A tyrosine, set in a strand between two lysines, marked the site studied on this target, a mammalian Rieske domain-containing protein. Beside it lay a histidine-bearing loop, a neighboring strand and a loop rich in proline.

The target sequence: MTASYAAQPQIKHVRGFRPSMDPGISEQDDEKKYTSVCVGREEDIRKSERMTAVVHDREVVIFYHKGEYHAMDIRCYHSGGPLHLGEIEDFNGQSCIVCPWHKYKITLATGEGLYQSINPKDPSARPKWCSKGVKQRIHTVTVDNGNIYVTLSKEPFKCDSDFYATGEFKVIRSSS

The starting binder, a 112-residue nanobody: EVQLVESGGGLVQAGGSLRLSCVASGIELDDGLSAWYRQPPGNERDWVATIQFDETTYADSVKGRFTVSRDNAKNTLYLQMNSLEPEDTATYYCWDLEDNIWGQGTLVTVSS

All structures and outcomes here were computed predictions, and none was tested at the bench. Residues were numbered sequentially along each chain, not by an antibody scheme.

At the start, the binder's CDR2 gathered around that tyrosine, the target's Tyr104. CDR1 reached across the target's His102, Lys103, Gln116 and Ile118, while CDR3 and the framework met its loop from Pro120 to Pro127.

The first design combined Asp54→Asn and Leu97→Val. The binder's Asp54, in CDR2, had hydrogen-bonded to the target's His78 and Tyr104, and Leu97, in CDR3, had rested on Pro127. With these mutations, the binder's predicted hold on the target loosened sharply, and no reliable pose emerged. Asparagine kept the size of aspartate without its charge, which may have weakened those bonds, though the shorter valine could also have been responsible.

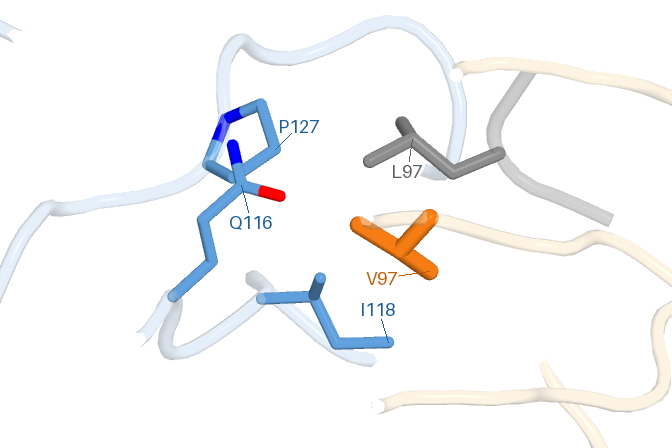
Leu97→Val near the target's Gln116, Ile118 and Pro127, with the old side chain gray, the new one orange and target residues blue. Throughout, dashed lines are the polar contacts of just the one model drawn; the description keeps to bonds found in a majority of the models.

Leu33→Arg and Phe53→Gly came next, again on the starting binder. Leu33, in CDR1, had lain against the target's Gln116 and Ile118, and Phe53, in CDR2, against Lys103, Tyr104 and Tyr115. Predicted binding went far down, and the binder could not be placed with confidence. Glycine probably left the aromatic patch uncovered, while arginine brought charge to a largely nonpolar contact.

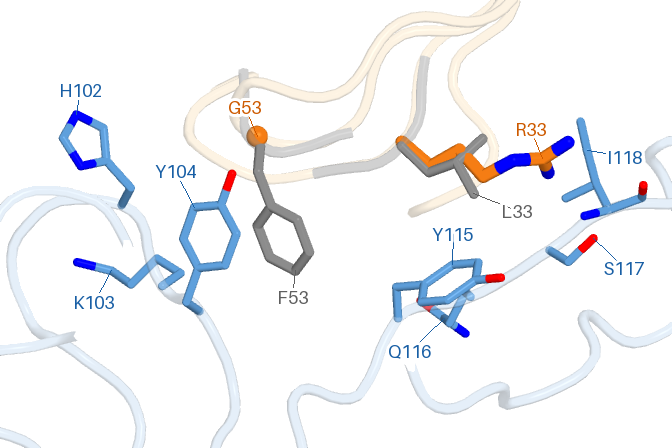
Leu33→Arg and Phe53→Gly, overlaid on the earlier pose, near the target's Tyr104, Tyr115 and Ile118.

Leu33→Val and Leu97→Asp changed the leucine on the target's Gln116 and Ile118 and the one on its Pro127. The computed affinity fell steeply, leaving the pose uncertain. Valine may have lacked reach, and a carboxylate was an unlikely partner for a proline ring.

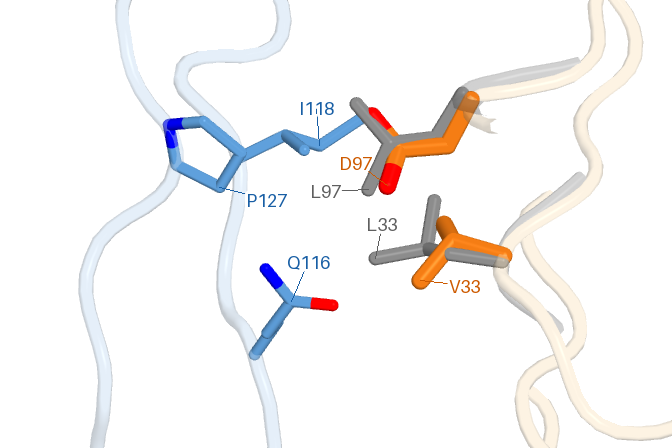
Leu33→Val and Leu97→Asp, overlaid on the earlier pose, beside the target's Gln116, Ile118 and Pro127.

Asp31→Glu was paired with Asp54→Pro. Asp31, in CDR1, had touched the target's His102 and Lys103, and Asp54 had bonded to His78 and Tyr104. The modelled hold became much looser, with no dependable pose. Proline could not make those side-chain bonds and may have distorted CDR2; the longer glutamate's share was unknown.

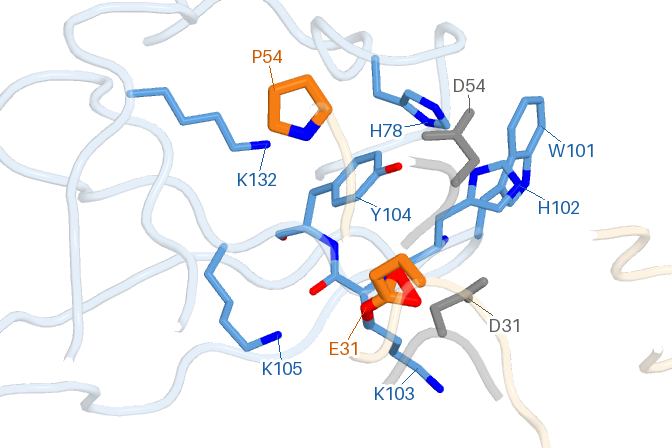
Asp31→Glu and Asp54→Pro near the target's His78, His102, Lys103 and Tyr104.

Thr50→Glu and Phe53→Trp both lay in CDR2, where Thr50 had grazed the target's Ile118 and Phe53 had covered Lys103, Tyr104 and Tyr115. Binding was predicted to drop greatly, and no clear arrangement formed. Tryptophan may have been too bulky, or the new charge unwelcome beside isoleucine.

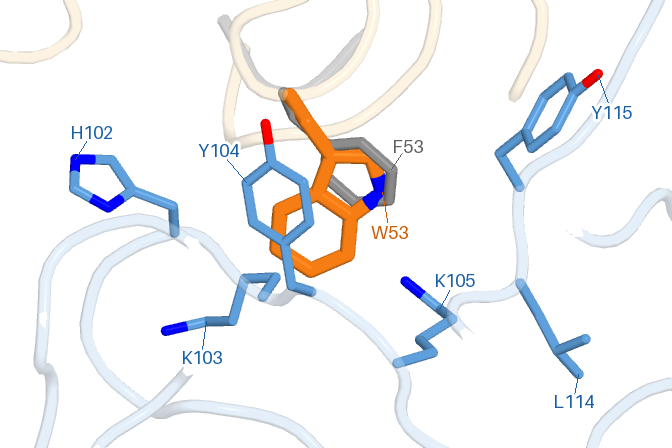
Phe53→Trp, overlaid on the earlier pose, among the target's Lys103, Tyr104 and Tyr115.

Thr57→Ser and Leu97→Pro altered a CDR2 residue with no lasting target contact and the leucine on the target's Pro127. The predicted affinity rose substantially, making this the best design so far, and both mutations were kept. Pro97 lay against Ile118 as well as Pro127, and the binder's Leu33 now reached Pro127 too. Proline may have set CDR3 in a shape suited to this nonpolar surface. Ser57 still made no steady contact, but an indirect contribution could not be excluded.

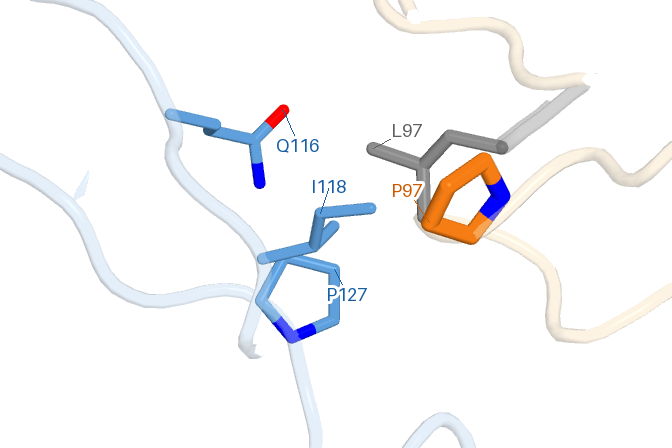
Leu97→Pro beside the target's Gln116, Ile118 and Pro127.

On that background came Asp30→Trp and Gln52→His. Asp30, in CDR1, had touched the target's Lys103. Gln52, in CDR2, had leaned on Tyr115 and Gln116 and hydrogen-bonded to the latter's backbone. The predicted hold loosened severely, and the pose became unreliable. Histidine perhaps could not reproduce glutamine's bond geometry, and tryptophan removed a negative charge beside a lysine.

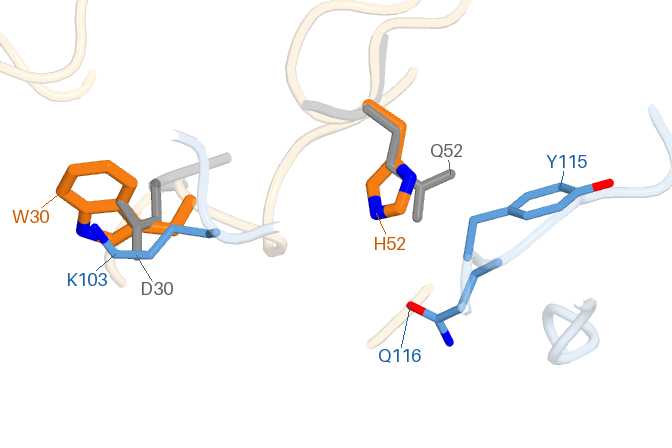
Asp30→Trp and Gln52→His, overlaid on the earlier pose, near the target's Lys103, Tyr115 and Gln116.

Asp31→Pro and Asp54→Ser replaced the aspartate against the target's His102 and Lys103 and the one bonded to His78 and Tyr104. Computed binding went down a long way, without a trustworthy pose. Serine was polar but possibly too short, and proline may have bent CDR1 unfavorably.

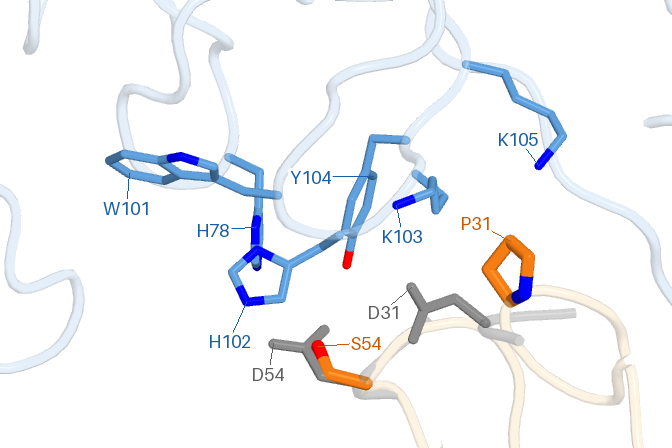
Asp31→Pro and Asp54→Ser, overlaid on the earlier pose, near the target's His78, His102 and Tyr104.

Ala35→Val accompanied Gln52→Val. Ala35, in CDR1, had only brushed the target's Ile118, while Gln52 had bonded to the backbone of Gln116. The expected affinity fell heavily, and the binder's placement was uncertain. Valine at 52 had no polar group for that bond, and added bulk at 35 may have caused crowding.

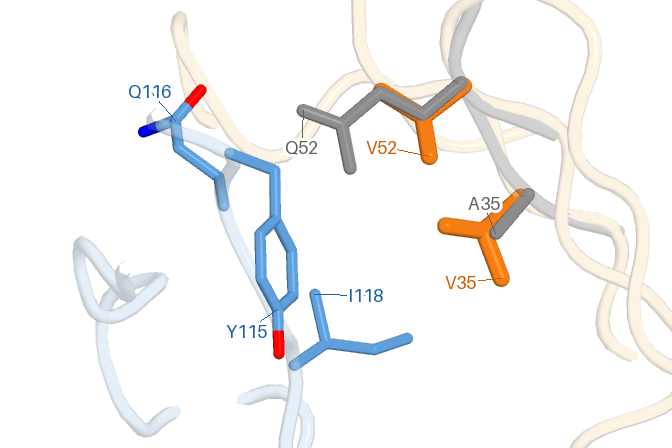
Ala35→Val and Gln52→Val, overlaid on the earlier pose, beside the target's Tyr115, Gln116 and Ile118.

Gln52→Leu and Asp54→Met changed the CDR2 residues bonded to the target's Gln116 backbone and to its His78 and Tyr104. The modelled hold slackened drastically, and no convincing complex formed. Nonpolar side chains of roughly similar size seemed unable to stand in for these hydrogen bonds.

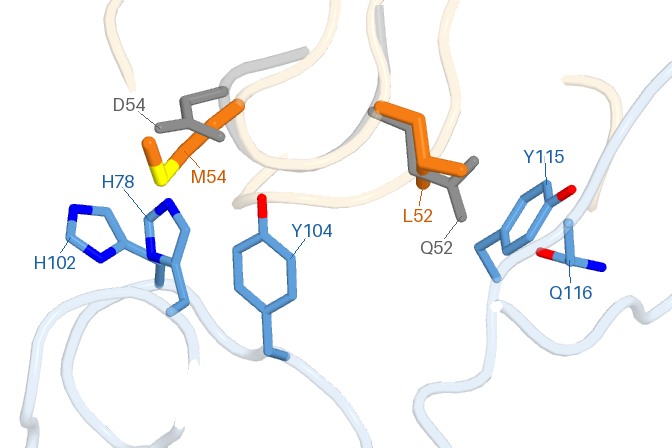
Gln52→Leu and Asp54→Met, overlaid on the earlier pose, near the target's His78, Tyr104 and Gln116.

Phe53→Val and Asp54→Phe altered neighbors on the target's Tyr104, the first also touching Lys103 and Tyr115, the second His78. Predicted binding went far down, again without a settled pose. Moving the ring along by one position probably sacrificed both the packing at 53 and the polar bonds at 54.

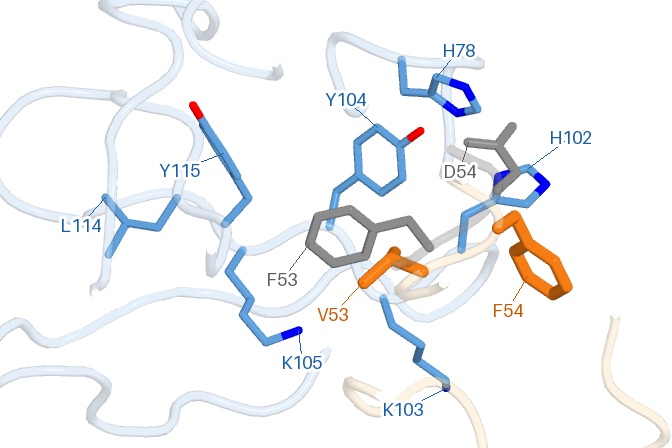
Phe53→Val and Asp54→Phe around the target's His78, Tyr104 and Tyr115.

Ser34→Asn was combined with Trp95→Phe. Ser34, in CDR1, had made no consistent target contact, and Trp95, in CDR3, had lain against the target's Ile118 and Pro123. The computed affinity rose, and both mutations passed into the new best design so far. Phe95 kept Pro123 but left Ile118, Asn34 stayed off the target, and the binder's Glu98 came against Gln116. The smaller ring may have let CDR3 settle differently, although the contacts did not clearly explain the gain.

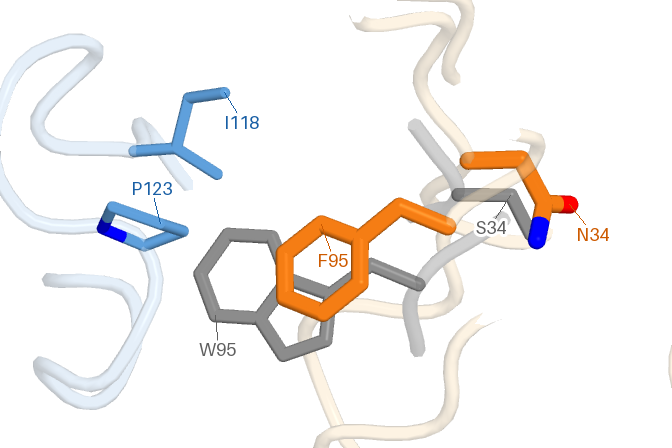
Ser34→Asn and Trp95→Phe with the target's Ile118 and Pro123.

Phe53→Val was then paired with Glu98→Thr. Phe53 had spanned the target's Lys103, Tyr104 and Tyr115, and Glu98, in CDR3, had touched and hydrogen-bonded to Gln116. The predicted hold loosened greatly. Val53 met His102 and Tyr104 but lost Lys103 and Tyr115, while Thr98 only skimmed Gln116 and Pro127. The binder's Glu55 also lost its bond and packing with Tyr104. Both replacements were apparently too short, and the disturbance seemed to spread along CDR2.

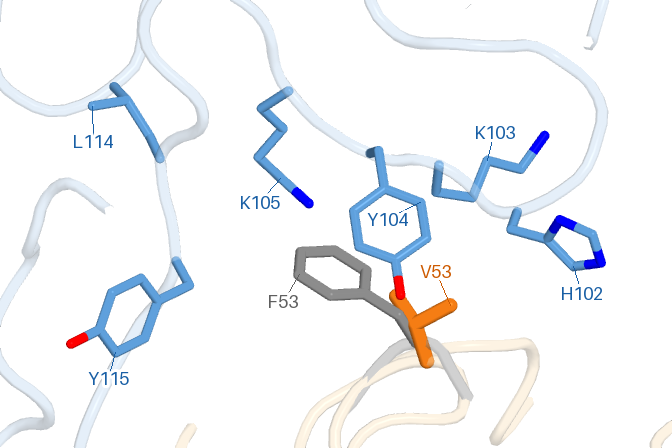
Phe53→Val near the target's His102, Lys103, Tyr104 and Tyr115.

Another design joined Phe53→Val to Pro97→Ile, changing the ring on the target's Lys103, Tyr104 and Tyr115 and the proline on Ile118 and Pro127. Modelled binding dropped sharply, and no pose could be trusted. Valine had now appeared at 53 in three poorly faring designs, and isoleucine lacked proline's backbone constraint, so either could have contributed.

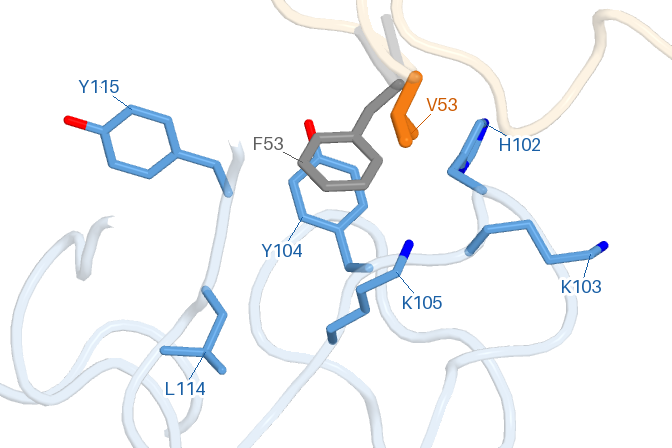
Phe53→Val, overlaid on the earlier pose, beside the target's Lys103, Tyr104 and Tyr115.

Asp31→His came with Phe53→Met. Asp31 had rested on the target's His102 and Lys103, and Phe53 on Lys103, Tyr104 and Tyr115. The predicted affinity rose, and this became the best design so far, carrying both mutations forward. His31 kept the old contacts and added a hydrogen bond to the backbone of the target's Trp101, while Met53 retained the phenylalanine's partners. The binder's Asp54 gained packing on His78 and Tyr104 but lost its bond to Tyr104, and Gln52 left Tyr115. The new backbone bond and methionine's flexible reach were both plausible causes.

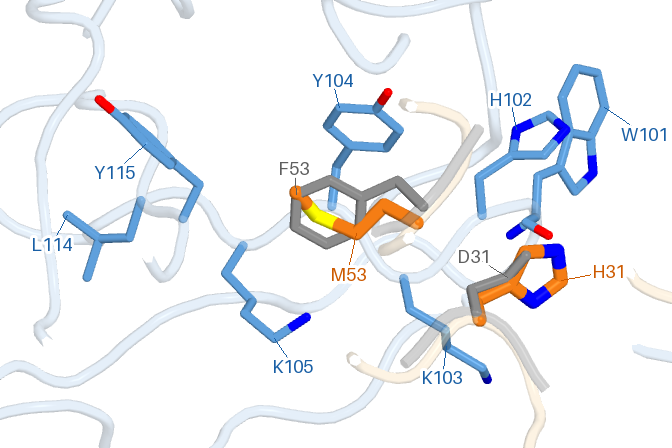
Asp31→His and Phe53→Met near the target's Trp101, His102, Tyr104 and Tyr115.

His31→Phe and Gln52→Val followed, replacing the residues bonded to the target's backbone at Trp101 and Gln116, respectively. The computed hold became far looser, and the pose was undetermined. Neither new side chain could hydrogen-bond, which likely removed an anchor from each of CDR1 and CDR2.

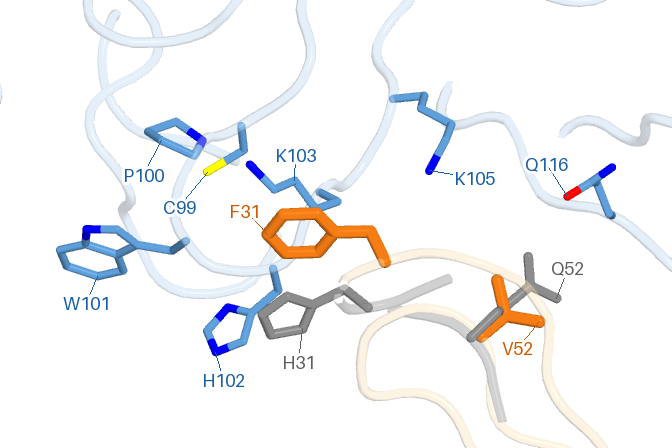
His31→Phe and Gln52→Val, overlaid on the earlier pose, near the target's Trp101, His102 and Gln116.

Asp30→Tyr was paired with Thr50→Ile. Asp30 had by then formed a salt bridge with the target's Lys103, and Thr50 had lightly touched Ile118. Predicted binding went down. Tyr30 lay against Lys103 without the salt bridge, and Ile50 made fuller contact with Ile118. The extra packing apparently did not repay the lost charge pair, though isoleucine may have carried its own cost.

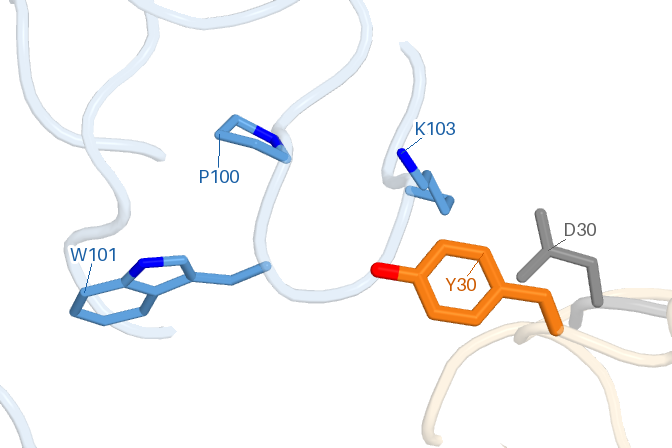
Asp30→Tyr beside the target's Pro100, Trp101 and Lys103.

The best design overall therefore carried Asp31→His, Ser34→Asn, Phe53→Met, Thr57→Ser, Trp95→Phe and Leu97→Pro. It was predicted to bind far better than the starting nanobody, with a confidently modelled interface.

Its sequence: EVQLVESGGGLVQAGGSLRLSCVASGIELDHGLNAWYRQPPGNERDWVATIQMDETSYADSVKGRFTVSRDNAKNTLYLQMNSLEPEDTATYYCFDPEDNIWGQGTLVTVSS

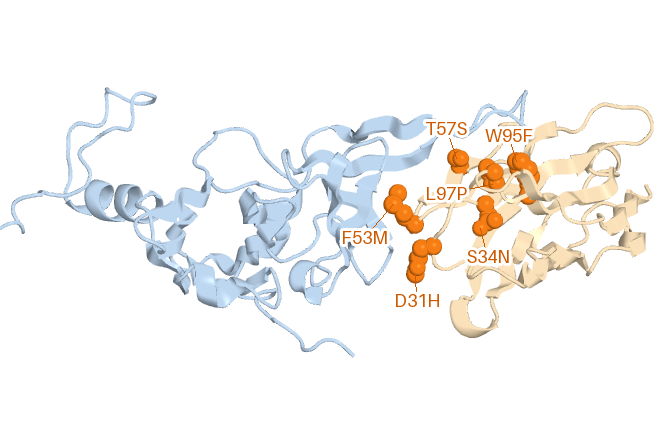
The whole final complex, with the target pale blue, the binder pale orange and side chains differing from the start as orange spheres.

Since mutations always came in pairs, the preferences at single positions remained inferences. Around the target's Tyr104, the predictions favored a long, hydrophobic but not oversized side chain at binder position 53, such as methionine or phenylalanine. They also favored Asp54 bonding to the target's His78, and Glu55 bonding to Tyr104 and pairing with Lys132. Nearby, they favored Asp30 opposite the target's Lys103, His31 and Gln52 bonding to its backbone at Trp101 and Gln116, and Glu98 reaching Gln116.

Against the target's Ile118 and proline-rich loop, the predictions favored compact nonpolar packing from the binder's Leu33, Phe95 and Pro97. The framework aromatics Tyr37, Trp47 and Trp102, never varied, covered the target's Pro120 and Pro123, with Tyr37 also bonding to the Pro120 backbone. The predictions weighed against replacing Gln52 or Asp54, putting glycine, valine or tryptophan at 53, exchanging Asp30 for an aromatic, and placing charge at 33, 50 or 97, beside the target's nonpolar surface.